# Editing a nanobody against a Streptomyces N-acetyltransferase domain protein

The starting design is a nanobody that sets all three binding loops (CDRs), and some framework, against an N-acetyltransferase domain-containing protein from Streptomyces. Every structure and binding outcome here comes from computational prediction rather than measurement.

Target sequence, possibly a single domain: MTAMQTRHARPDDAAAVAGVHVRSWQVAFSGLVPQHYLDAMTPSREEPAWKTRIAAARWPALGVLVAETEAGIVGFAGFGPSEGIPAIAETGTLYAEPEVWGTGIGKQLMLATMATLERADYTQASNC

Starting nanobody: EVQLVESGGGLVQAGGSLRLSCVASGIDIGLAEHAWYRQPPGNERDWVATIIVGIIKYADSVKGRFTVSRDNAKNTLYLQMNSLEPEDTATYYCWDKMFYIWGQGTLVTVSS

Folding the sequences together gives this model.
């Protein structure tokens, strides 16, 4: 099995990130939300927004980390200032391909996110 | 070009109603967590309500008076505000957590 590494997302990763997000949502919310919402999600519809989000990174305070294997990107974590208090970081956007759930990739992404935020000038971090 | 644009603010008498709109461009309002926030003059931004794919939560101060809804065909999130009070005076913002995007805000003034 190929080793997993975390790295800063690049704008060219947007398609892969959108794919992870869409597939993760379709599995996670199956049976919890109307199926037509899930069926309408496509990576190509999200890709421009992800490109913008990734390009707006201001490391280490705001950005997206990706988890990458030889087979490609299998997960990501987004982070940035808390919605109401800029001095507090928020780590609420963490997703991985359903095939790698339960393998520890989520924990590795969270640890890498927390390490990145320790280098930022926040006074605390919150999880949504 | 990804953006959120709020509208529908204005001057209203206490007890009145307004409906705010948040129109999304470049993103789908049904894919991520969205919220309404408000910033009273001279104060911090306060949470009003959150919607994630049909689950809606409200701040205690607005429960029973405010209702969030959305229209997927128009890619628009709404905030219906009833029984308005002077303390509801604020600039109201729409926010997308997934893509970290704030709108520019729309001012609501409630006169006594």
């Amino acid at each position: 099995m190929t080793a997993m590494q975390t790295r800063h997302a690049r704008p060219d990763d947007a398609a892969a990130v959108a794919g992870v997000h869409v597939r993760s949502w379709q599995v996670a919310f199956s049976g919890l939300v109307p199926q037509h919402y899930l069926d309408a999600m496509t990576p190509s519809r999200e890709e421009p927004a992800w490109k913008t989000r990734i390009a707006a990174a201001r490391w280490p305070a705001l950005g997206v980390l990706v988890a990458e294997t030889e087979a490609g990107i299998v997960g990501f974590a987004g982070f940035g200032p808390s919605e109401g208090i800029p001095a507090i970081a928020e780590t609420g956007t963490l997703y991985a391909e359903p095939e790698v759930w339960g393998t520890g990739i989520g924990k590795q992404l969270m640890l890498a996110t927390m390490a990145t935020l320790e280098r930022a000038d926040y006074t605390q971090a919150s999880n949504c | 070009e990804v953006q959120l644009v709020e509208s529908g603010g204005g001057l209203v008498q206490a007890g009145g109603s307004l409906r705010l709109s948040c129109v999304a461009s470049g993103i789908d309002i049904g894919l991520a967590e969205h919220a309404w926030y408000r910033q009273p003059p001279g104060n911090e931004r306060d949470w009003v309500a959150t919607i994630i794919v049909g689950i809606i939560k409200y701040a205690d101060s607005v429960k029973g008076r405010f209702t969030v809804s959305r229209d997927n065909a128009k890619n628009t999130l709404y905030l219906q505000m009833n029984s308005l009070e002077p303390e509801d005076t604020a600039t109201y913002y729409c926010w997308d957590k997934m893509f970290y995007i704030w709108g520019q805000g729309t001012l609501v003034t409630v006169s006594s």

Residues are numbered sequentially along each chain, without an antibody numbering scheme. CDR1 lies by target Met41 and Arg45, and CDR2 by target Trp25 and Val33. CDR3 reaches from target His21 and Trp50 across to Pro81 and Glu90, while the framework meets target Tyr37 and Glu83. All edits are to the binder, and each round is compared with the reference, the best design so far.

## Round 1: Leu31→Gln/Ala32→Ser

In CDR1, Leu31 rests against target Met41, and Ala32 grazes target Trp25. Predicted binding is greatly improved, and the pair enters the reference.

Gln31 keeps the methionine contact and hydrogen-bonds to target Glu46 and the Thr42 backbone, while Ser32 remains marginal. The amide plausibly satisfies polar groups that leucine cannot, though neither edit is tested alone.

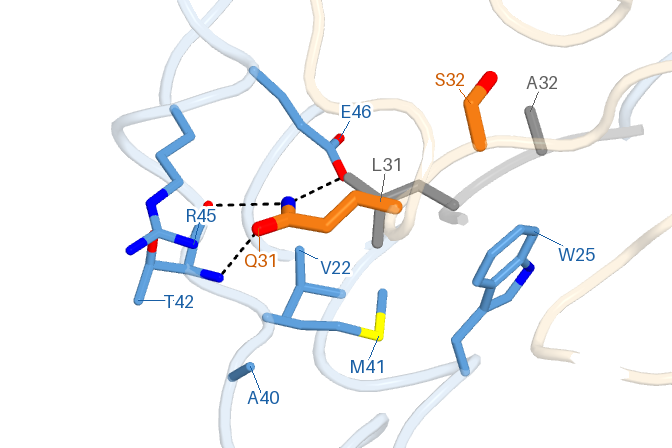
Leu31→Gln/Ala32→Ser near target Trp25, Met41, Thr42 and Glu46, with old side chains gray, new ones orange and target residues blue. Only one of the repeated predictions is pictured each time, with dashes for its possible hydrogen bonds; some don't hold up in repeat predictions, and the text doesn't count them.

## Round 2: Glu33→Asp

CDR1's Glu33 lies against target Trp25. The edit is predicted to be neutral, and the reference stands. The shorter aspartate hardly reaches the ring, suggesting that this contact contributes little.

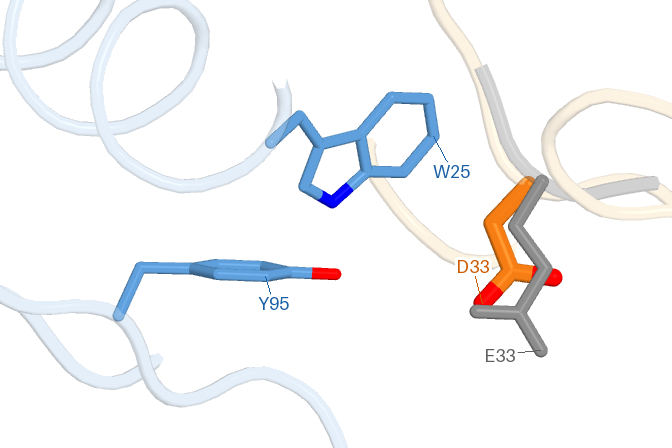
Glu33→Asp beside target Trp25 and Tyr95.

## Round 3: Val53→Leu

In CDR2, Val53 touches target Trp25, Phe29 and Val33. Leucine comes out ahead in the prediction and is kept. Its partners are the same, so its extra length may simply fit this hydrophobic patch more snugly.

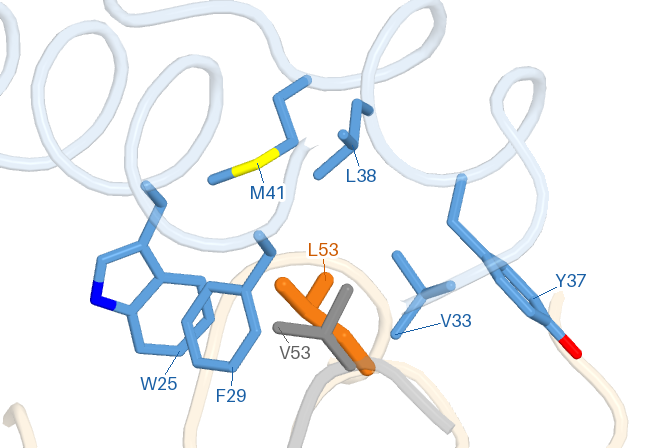
Val53→Leu among target Trp25, Phe29 and Val33.

## Round 4: Gly30→Leu

Gly30 in CDR1 has no consistent target contact. With leucine, the modelled interface deteriorates sharply.

Leu30 reaches target Tyr37, but binder Lys97 loses a hydrogen bond to the backbone of target Gly92. The loop may need glycine's flexibility or small size.

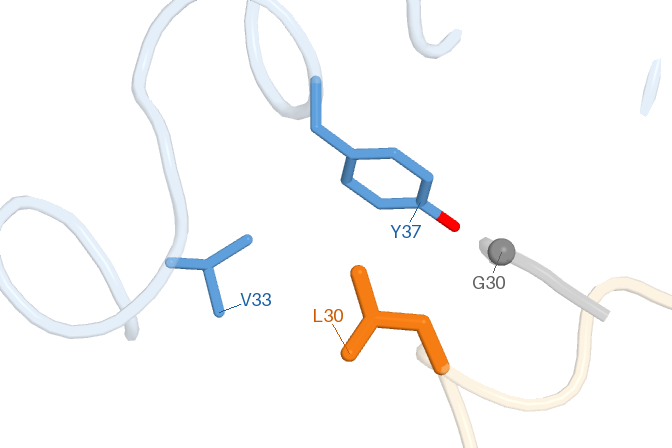
Gly30→Leu near target Val33 and Tyr37.

## Round 5: Asp28→Asn/Ile52→Gln

Asp28 in CDR1 forms a salt bridge with target Arg45, and Ile52 in CDR2 leans on target Trp25 and Phe29. The variant falls far behind in the prediction.

It cannot be placed reliably on the target. Removing the charge or bringing a polar amide to the aromatic patch could each be responsible.

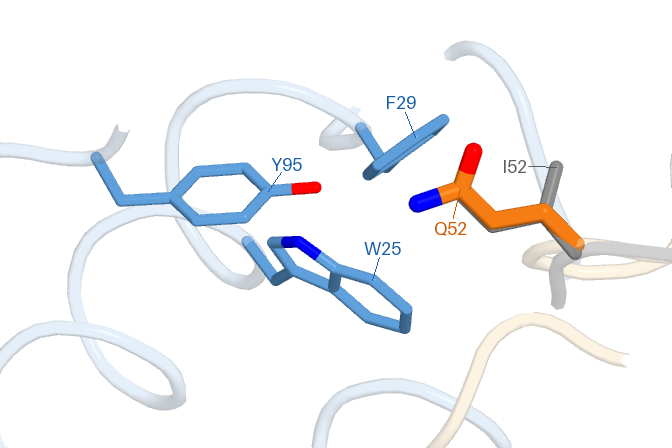
Ile52→Gln, overlaid on the earlier design's pose, near target Trp25, Phe29 and Tyr95.

## Round 6: Gln31→Ile/Phe99→Asn

Gln31 now hydrogen-bonds to target Thr42, Arg45 and Glu46, while CDR3's Phe99 contacts target Glu46, Ala49 and Trp50. Predicted binding is greatly reduced.

No trustworthy pose emerges. Isoleucine's side chain cannot hydrogen-bond and asparagine lacks a broad nonpolar face, so either loss may matter.

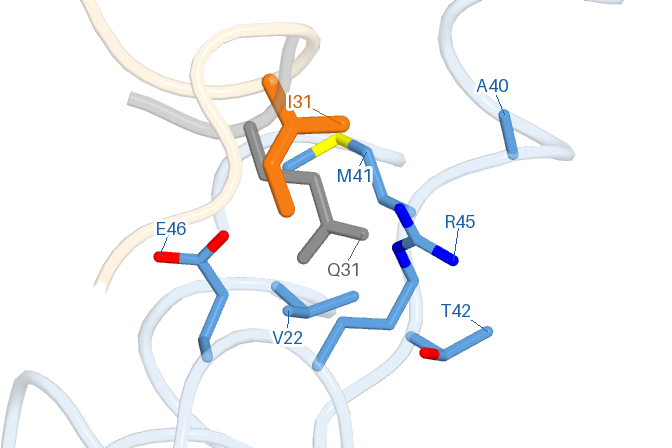
Gln31→Ile near target Thr42, Arg45 and Glu46.

## Round 7: Ser32→Phe

Ser32 only brushes target Trp25. The edit is predicted to be strongly deleterious.

The new ring contacts target His21, Trp25, Met41 and Glu46, but binder Gln31 loses its hold on target Met41, Thr42 and Glu46. Phenylalanine seems to gain its contacts by crowding out a more useful neighbour.

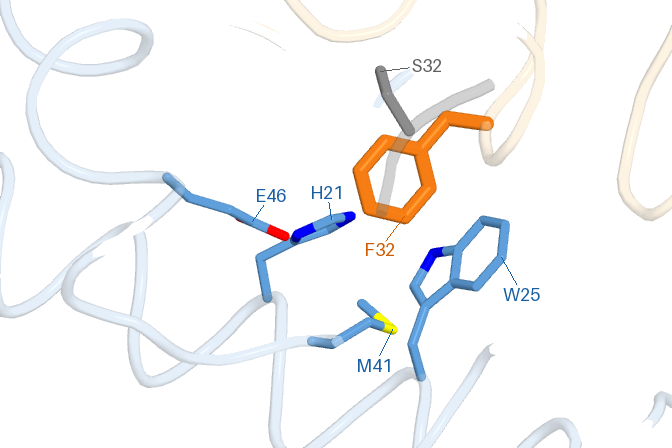
Ser32→Phe among target His21, Trp25, Met41 and Glu46.

## Round 8: Leu53→Met

Leu53 occupies the patch formed by target Trp25, Phe29 and Val33. Methionine comes out behind in the prediction.

It keeps these partners and adds target Leu38, so contacts do not explain the result. Its more flexible chain may cost more to immobilize.

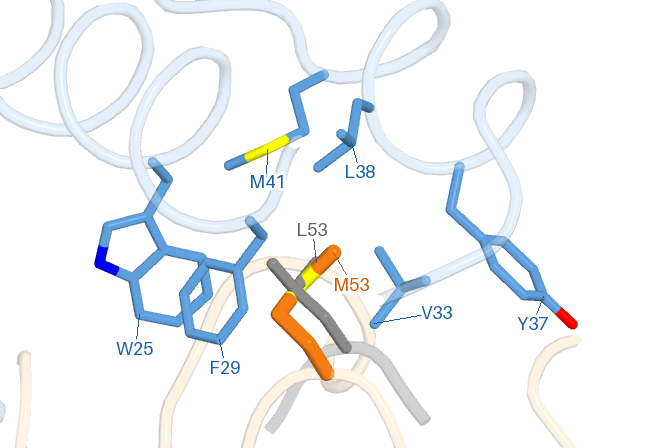
Leu53→Met near target Trp25, Phe29, Val33 and Leu38.

## Round 9: Ser32→Asn/Phe99→Tyr

Ser32 skims target Trp25, and Phe99 sits against target Glu46, Ala49 and Trp50. The modelled interface deteriorates markedly.

Both new side chains hydrogen-bond to target Glu46, and Asn32 also bonds to target His21. Binder Gln31, however, loses its bonds to target Thr42 and Glu46, and binder Asp28 ends up near that negatively charged glutamate. The new donors may be disrupting a better network.

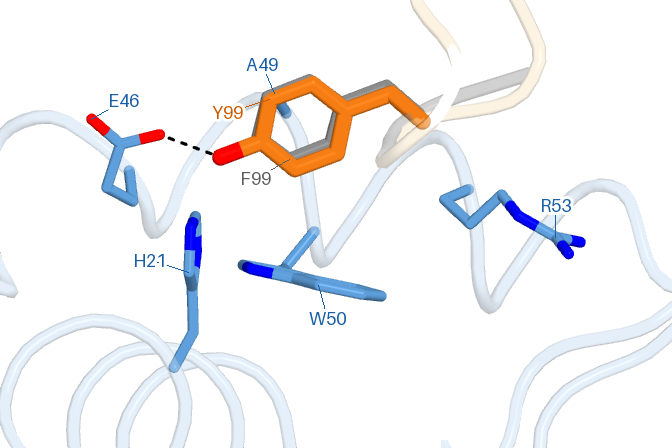
Phe99→Tyr beside target Glu46, Ala49 and Trp50.

## Round 10: Ile27→Val/Met98→Glu

CDR1's Ile27 grazes target Ala49. CDR3's Met98 fills a pocket lined by target His21, Trp25, Trp50, Thr93 and Tyr95. Predicted binding drops steeply.

Val27 stays peripheral, while Glu98 remains among the rings and hydrogen-bonds to target Tyr95. Burying a charge is the likely cost, although the valine's share is unknown.

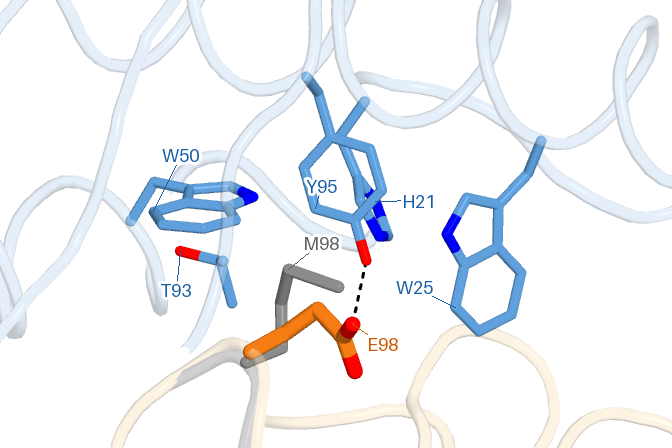
Met98→Glu among target His21, Trp25, Trp50 and Tyr95.

## Round 11: Gln31→Asp/Met98→Leu

Gln31 bonds to target Thr42, Arg45 and Glu46, and Met98 occupies the aromatic pocket. Together the edits are predicted to be deleterious.

Asp31 loses those hydrogen bonds and puts a negative charge beside target Glu46, probably repelling it. Leu98 retains target His21, Trp50 and Thr93. This round alone cannot separate their effects.

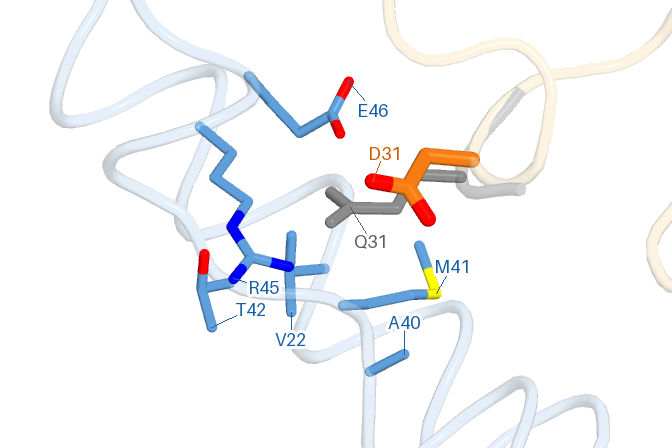
Gln31→Asp near target Met41, Thr42 and Glu46.

## Round 12: Met98→Leu

Met98, touching target His21, Trp25, Trp50, Thr93 and Tyr95, now changes alone. Predicted binding is improved, and Leu98 joins the reference.

Its contacts narrow to target His21 and Trp50, so the gain may reflect shape or rigidity. The comparison also points to Asp31 as the liability in round 11.

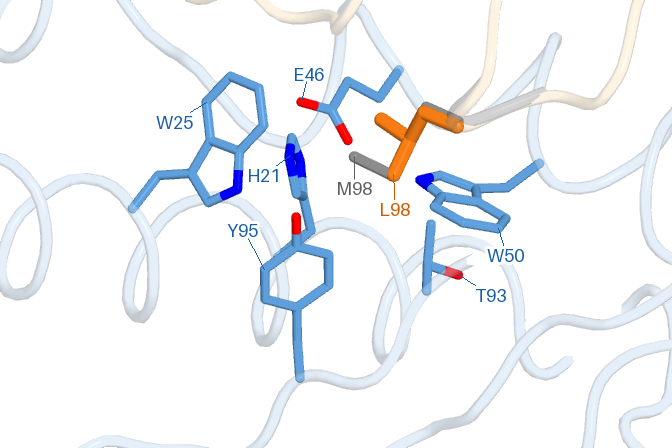
Met98→Leu among target His21, Trp25, Trp50 and Thr93.

## Round 13: Tyr100→Arg

CDR3's Tyr100 lies against target Arg53, Leu62, Gly80 and Pro81, hydrogen-bonding to the proline's backbone. Arginine comes out far behind in the prediction.

It keeps that bond and gains a salt bridge to target Glu90, but sits near positively charged target Arg53. Binder Lys97 also loses contact with target Gly92. In this setting, repulsion and lost ring packing may outweigh the bridge.

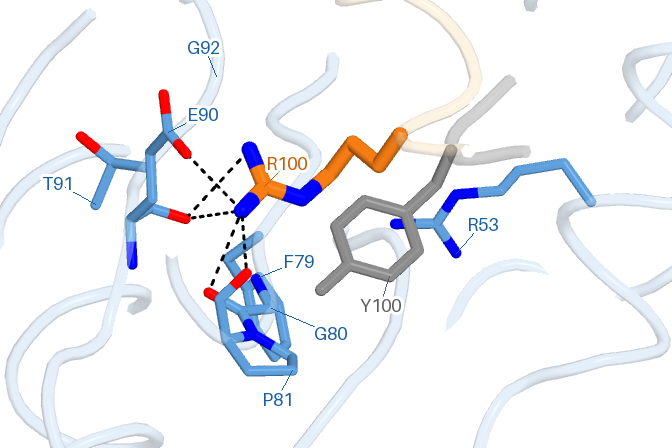
Tyr100→Arg near target Arg53, Pro81 and Glu90.

## Round 14: Ser32→Val/Leu98→Ala

Ser32 lightly touches target Trp25, and Leu98 meets target His21 and Trp50. Predicted binding is severely reduced.

There is no dependable pose to interpret. Alanine may underfill the pocket, branched valine may crowd CDR1, or both.

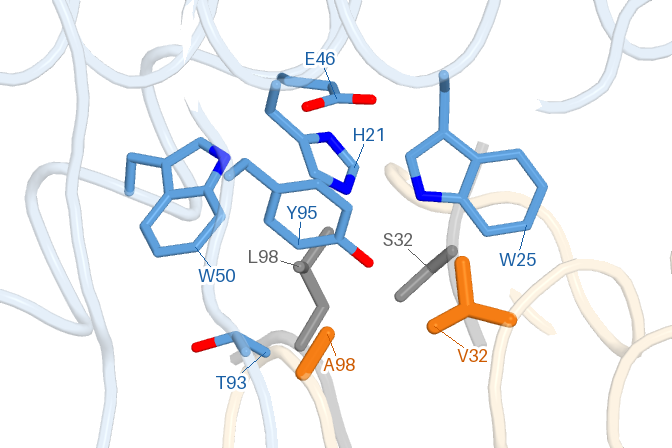
Ser32→Val/Leu98→Ala near target His21, Trp25 and Trp50.

## Round 15: Gly54→Thr/Tyr100→Arg

CDR2's Gly54 scarcely reaches target Val33 and Tyr37, while Tyr100 still rests by target Arg53, Leu62, Gly80 and Pro81. The modelled interface improves, and both edits are carried forward.

Thr54 nestles against target Val33, Pro34 and Tyr37, and the backbone of binder Gly30 gains a hydrogen bond to that tyrosine. Arg100 contacts target Phe79, Gly80, Pro81 and the like-charged Arg53, with no bridge to Glu90.

Since arginine alone fares badly against the same reference, threonine makes the difference, perhaps by seating CDR2 more firmly. Whether Thr54 would do better still with Tyr100 is untested.

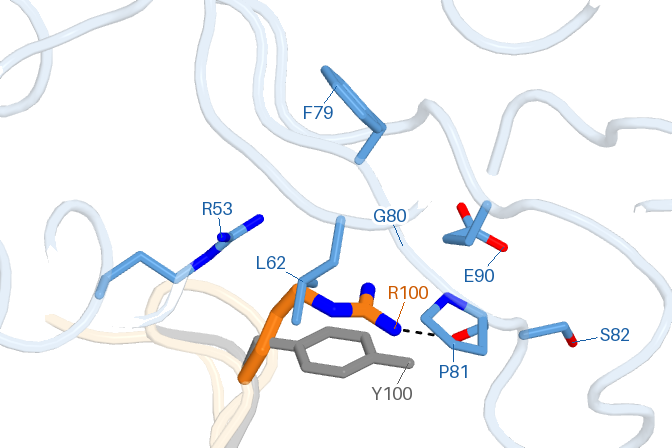
Tyr100→Arg beside target Arg53, Phe79, Gly80 and Pro81.

## Round 16: Thr54→Leu/Arg100→Pro

Thr54 touches target Val33, Pro34 and Tyr37, and Arg100 bonds to the backbone of target Pro81. The pair comes out behind in the prediction.

Leu54 loses target Val33. Pro100 gives up the Pro81 bond, lies toward target Glu90 through Gly92, and bonds through its backbone to target Arg53. Binder Tyr37 also leaves target Glu83, suggesting a less favorable seating.

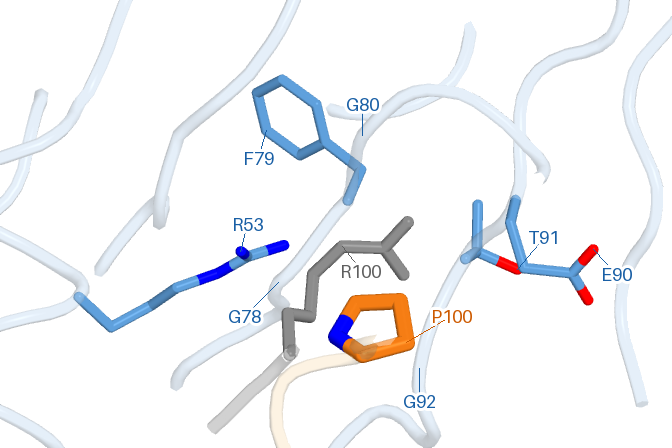
Arg100→Pro near target Arg53, Phe79 and Glu90.

## Round 17: Leu98→Trp

Leu98 sits against target His21 and Trp50. Tryptophan is predicted to be highly deleterious.

It adds target Trp25, Phe76, Thr93 and Tyr95, plus a backbone hydrogen bond to target Arg53. These contacts do not account for the decline; the ring may be too bulky to fit without strain.

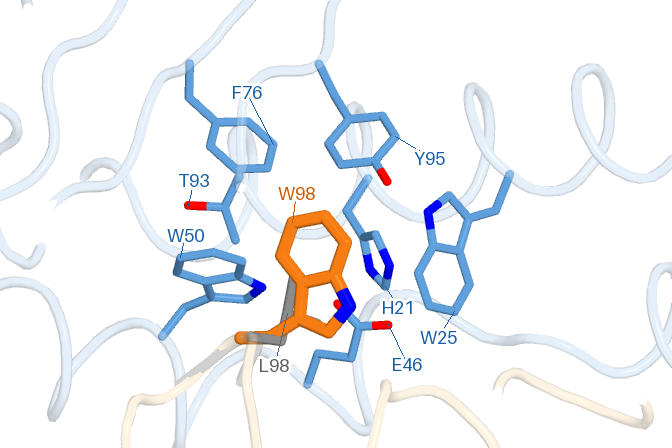
Leu98→Trp among target His21, Trp25, Trp50 and Phe76.

## Round 18: Asp28→Thr/Arg100→Thr

Asp28 pairs with target Arg45, and Arg100 runs along target Arg53 and Phe79 through Pro81. The modelled interface deteriorates greatly.

Thr28 loses the salt bridge, and Thr100 makes only a hydrogen bond to target Arg53. Binder Gly30 also loses its bond to target Tyr37. Either edit could be responsible, and new contacts elsewhere apparently fail to compensate.

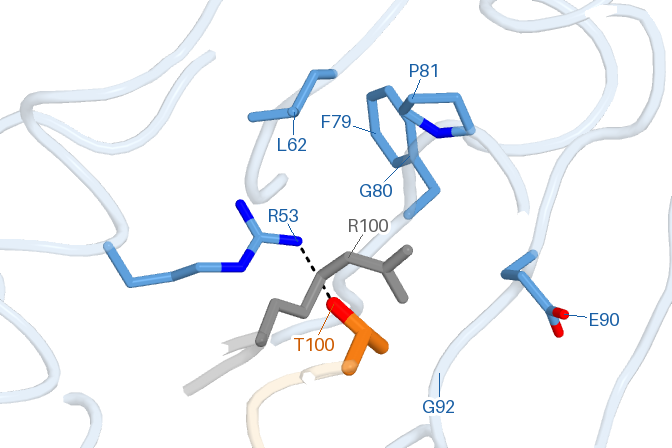
Arg100→Thr near target Arg53, Phe79 and Pro81.

## The final design

The round 15 design is the best overall, with predicted binding far above the start. It carries Leu31→Gln/Ala32→Ser/Val53→Leu/Gly54→Thr/Met98→Leu/Tyr100→Arg.

Final nanobody: EVQLVESGGGLVQAGGSLRLSCVASGIDIGQSEHAWYRQPPGNERDWVATIILTIIKYADSVKGRFTVSRDNAKNTLYLQMNSLEPEDTATYYCWDKLFRIWGQGTLVTVSS

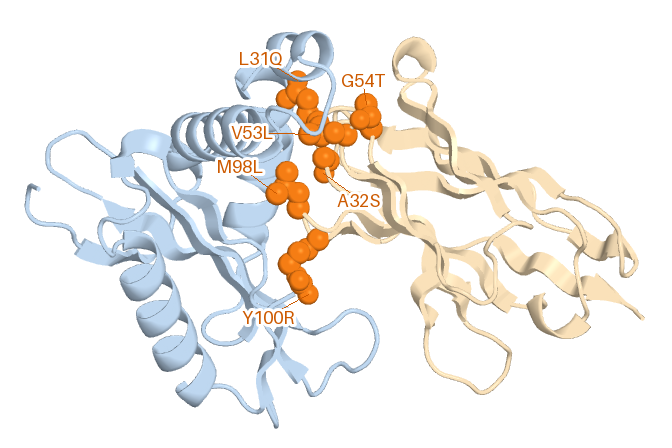
The final complex, with the target pale blue, the binder pale orange and side chains that differ from the start as orange spheres.

## What this target wants

In CDR1, the predictions favor Gln31 hydrogen-bonding to target Thr42 and Glu46, flanked by small Gly30 and Ser32. Asp28 opposite target Arg45 looks worth keeping, although it is only ever changed alongside another residue.

In CDR2, they favor hydrophobic Ile52 and Leu53 against target Trp25 and Phe29, with Thr54 reaching target Val33, Pro34 and Tyr37.

In CDR3, they favor a medium-sized nonpolar residue at 98, leucine being the best tried, and retaining Phe99 beside target Trp50. Position 100 appears to suit a long side chain that reaches target Pro81, with arginine succeeding only alongside Thr54. The unedited Lys97 pairs with target Glu90, while binder Tyr37, Trp95 and Trp102 surround target Glu83.

The predictions argue against bulk at binder positions 30 and 32, acidic residues at 31 and probably 98, and tryptophan at 98. Several variants add contacts and still fall behind, so a side chain that fits and preserves its neighbours' hydrogen bonds is expected to serve better than one that merely touches more of the target.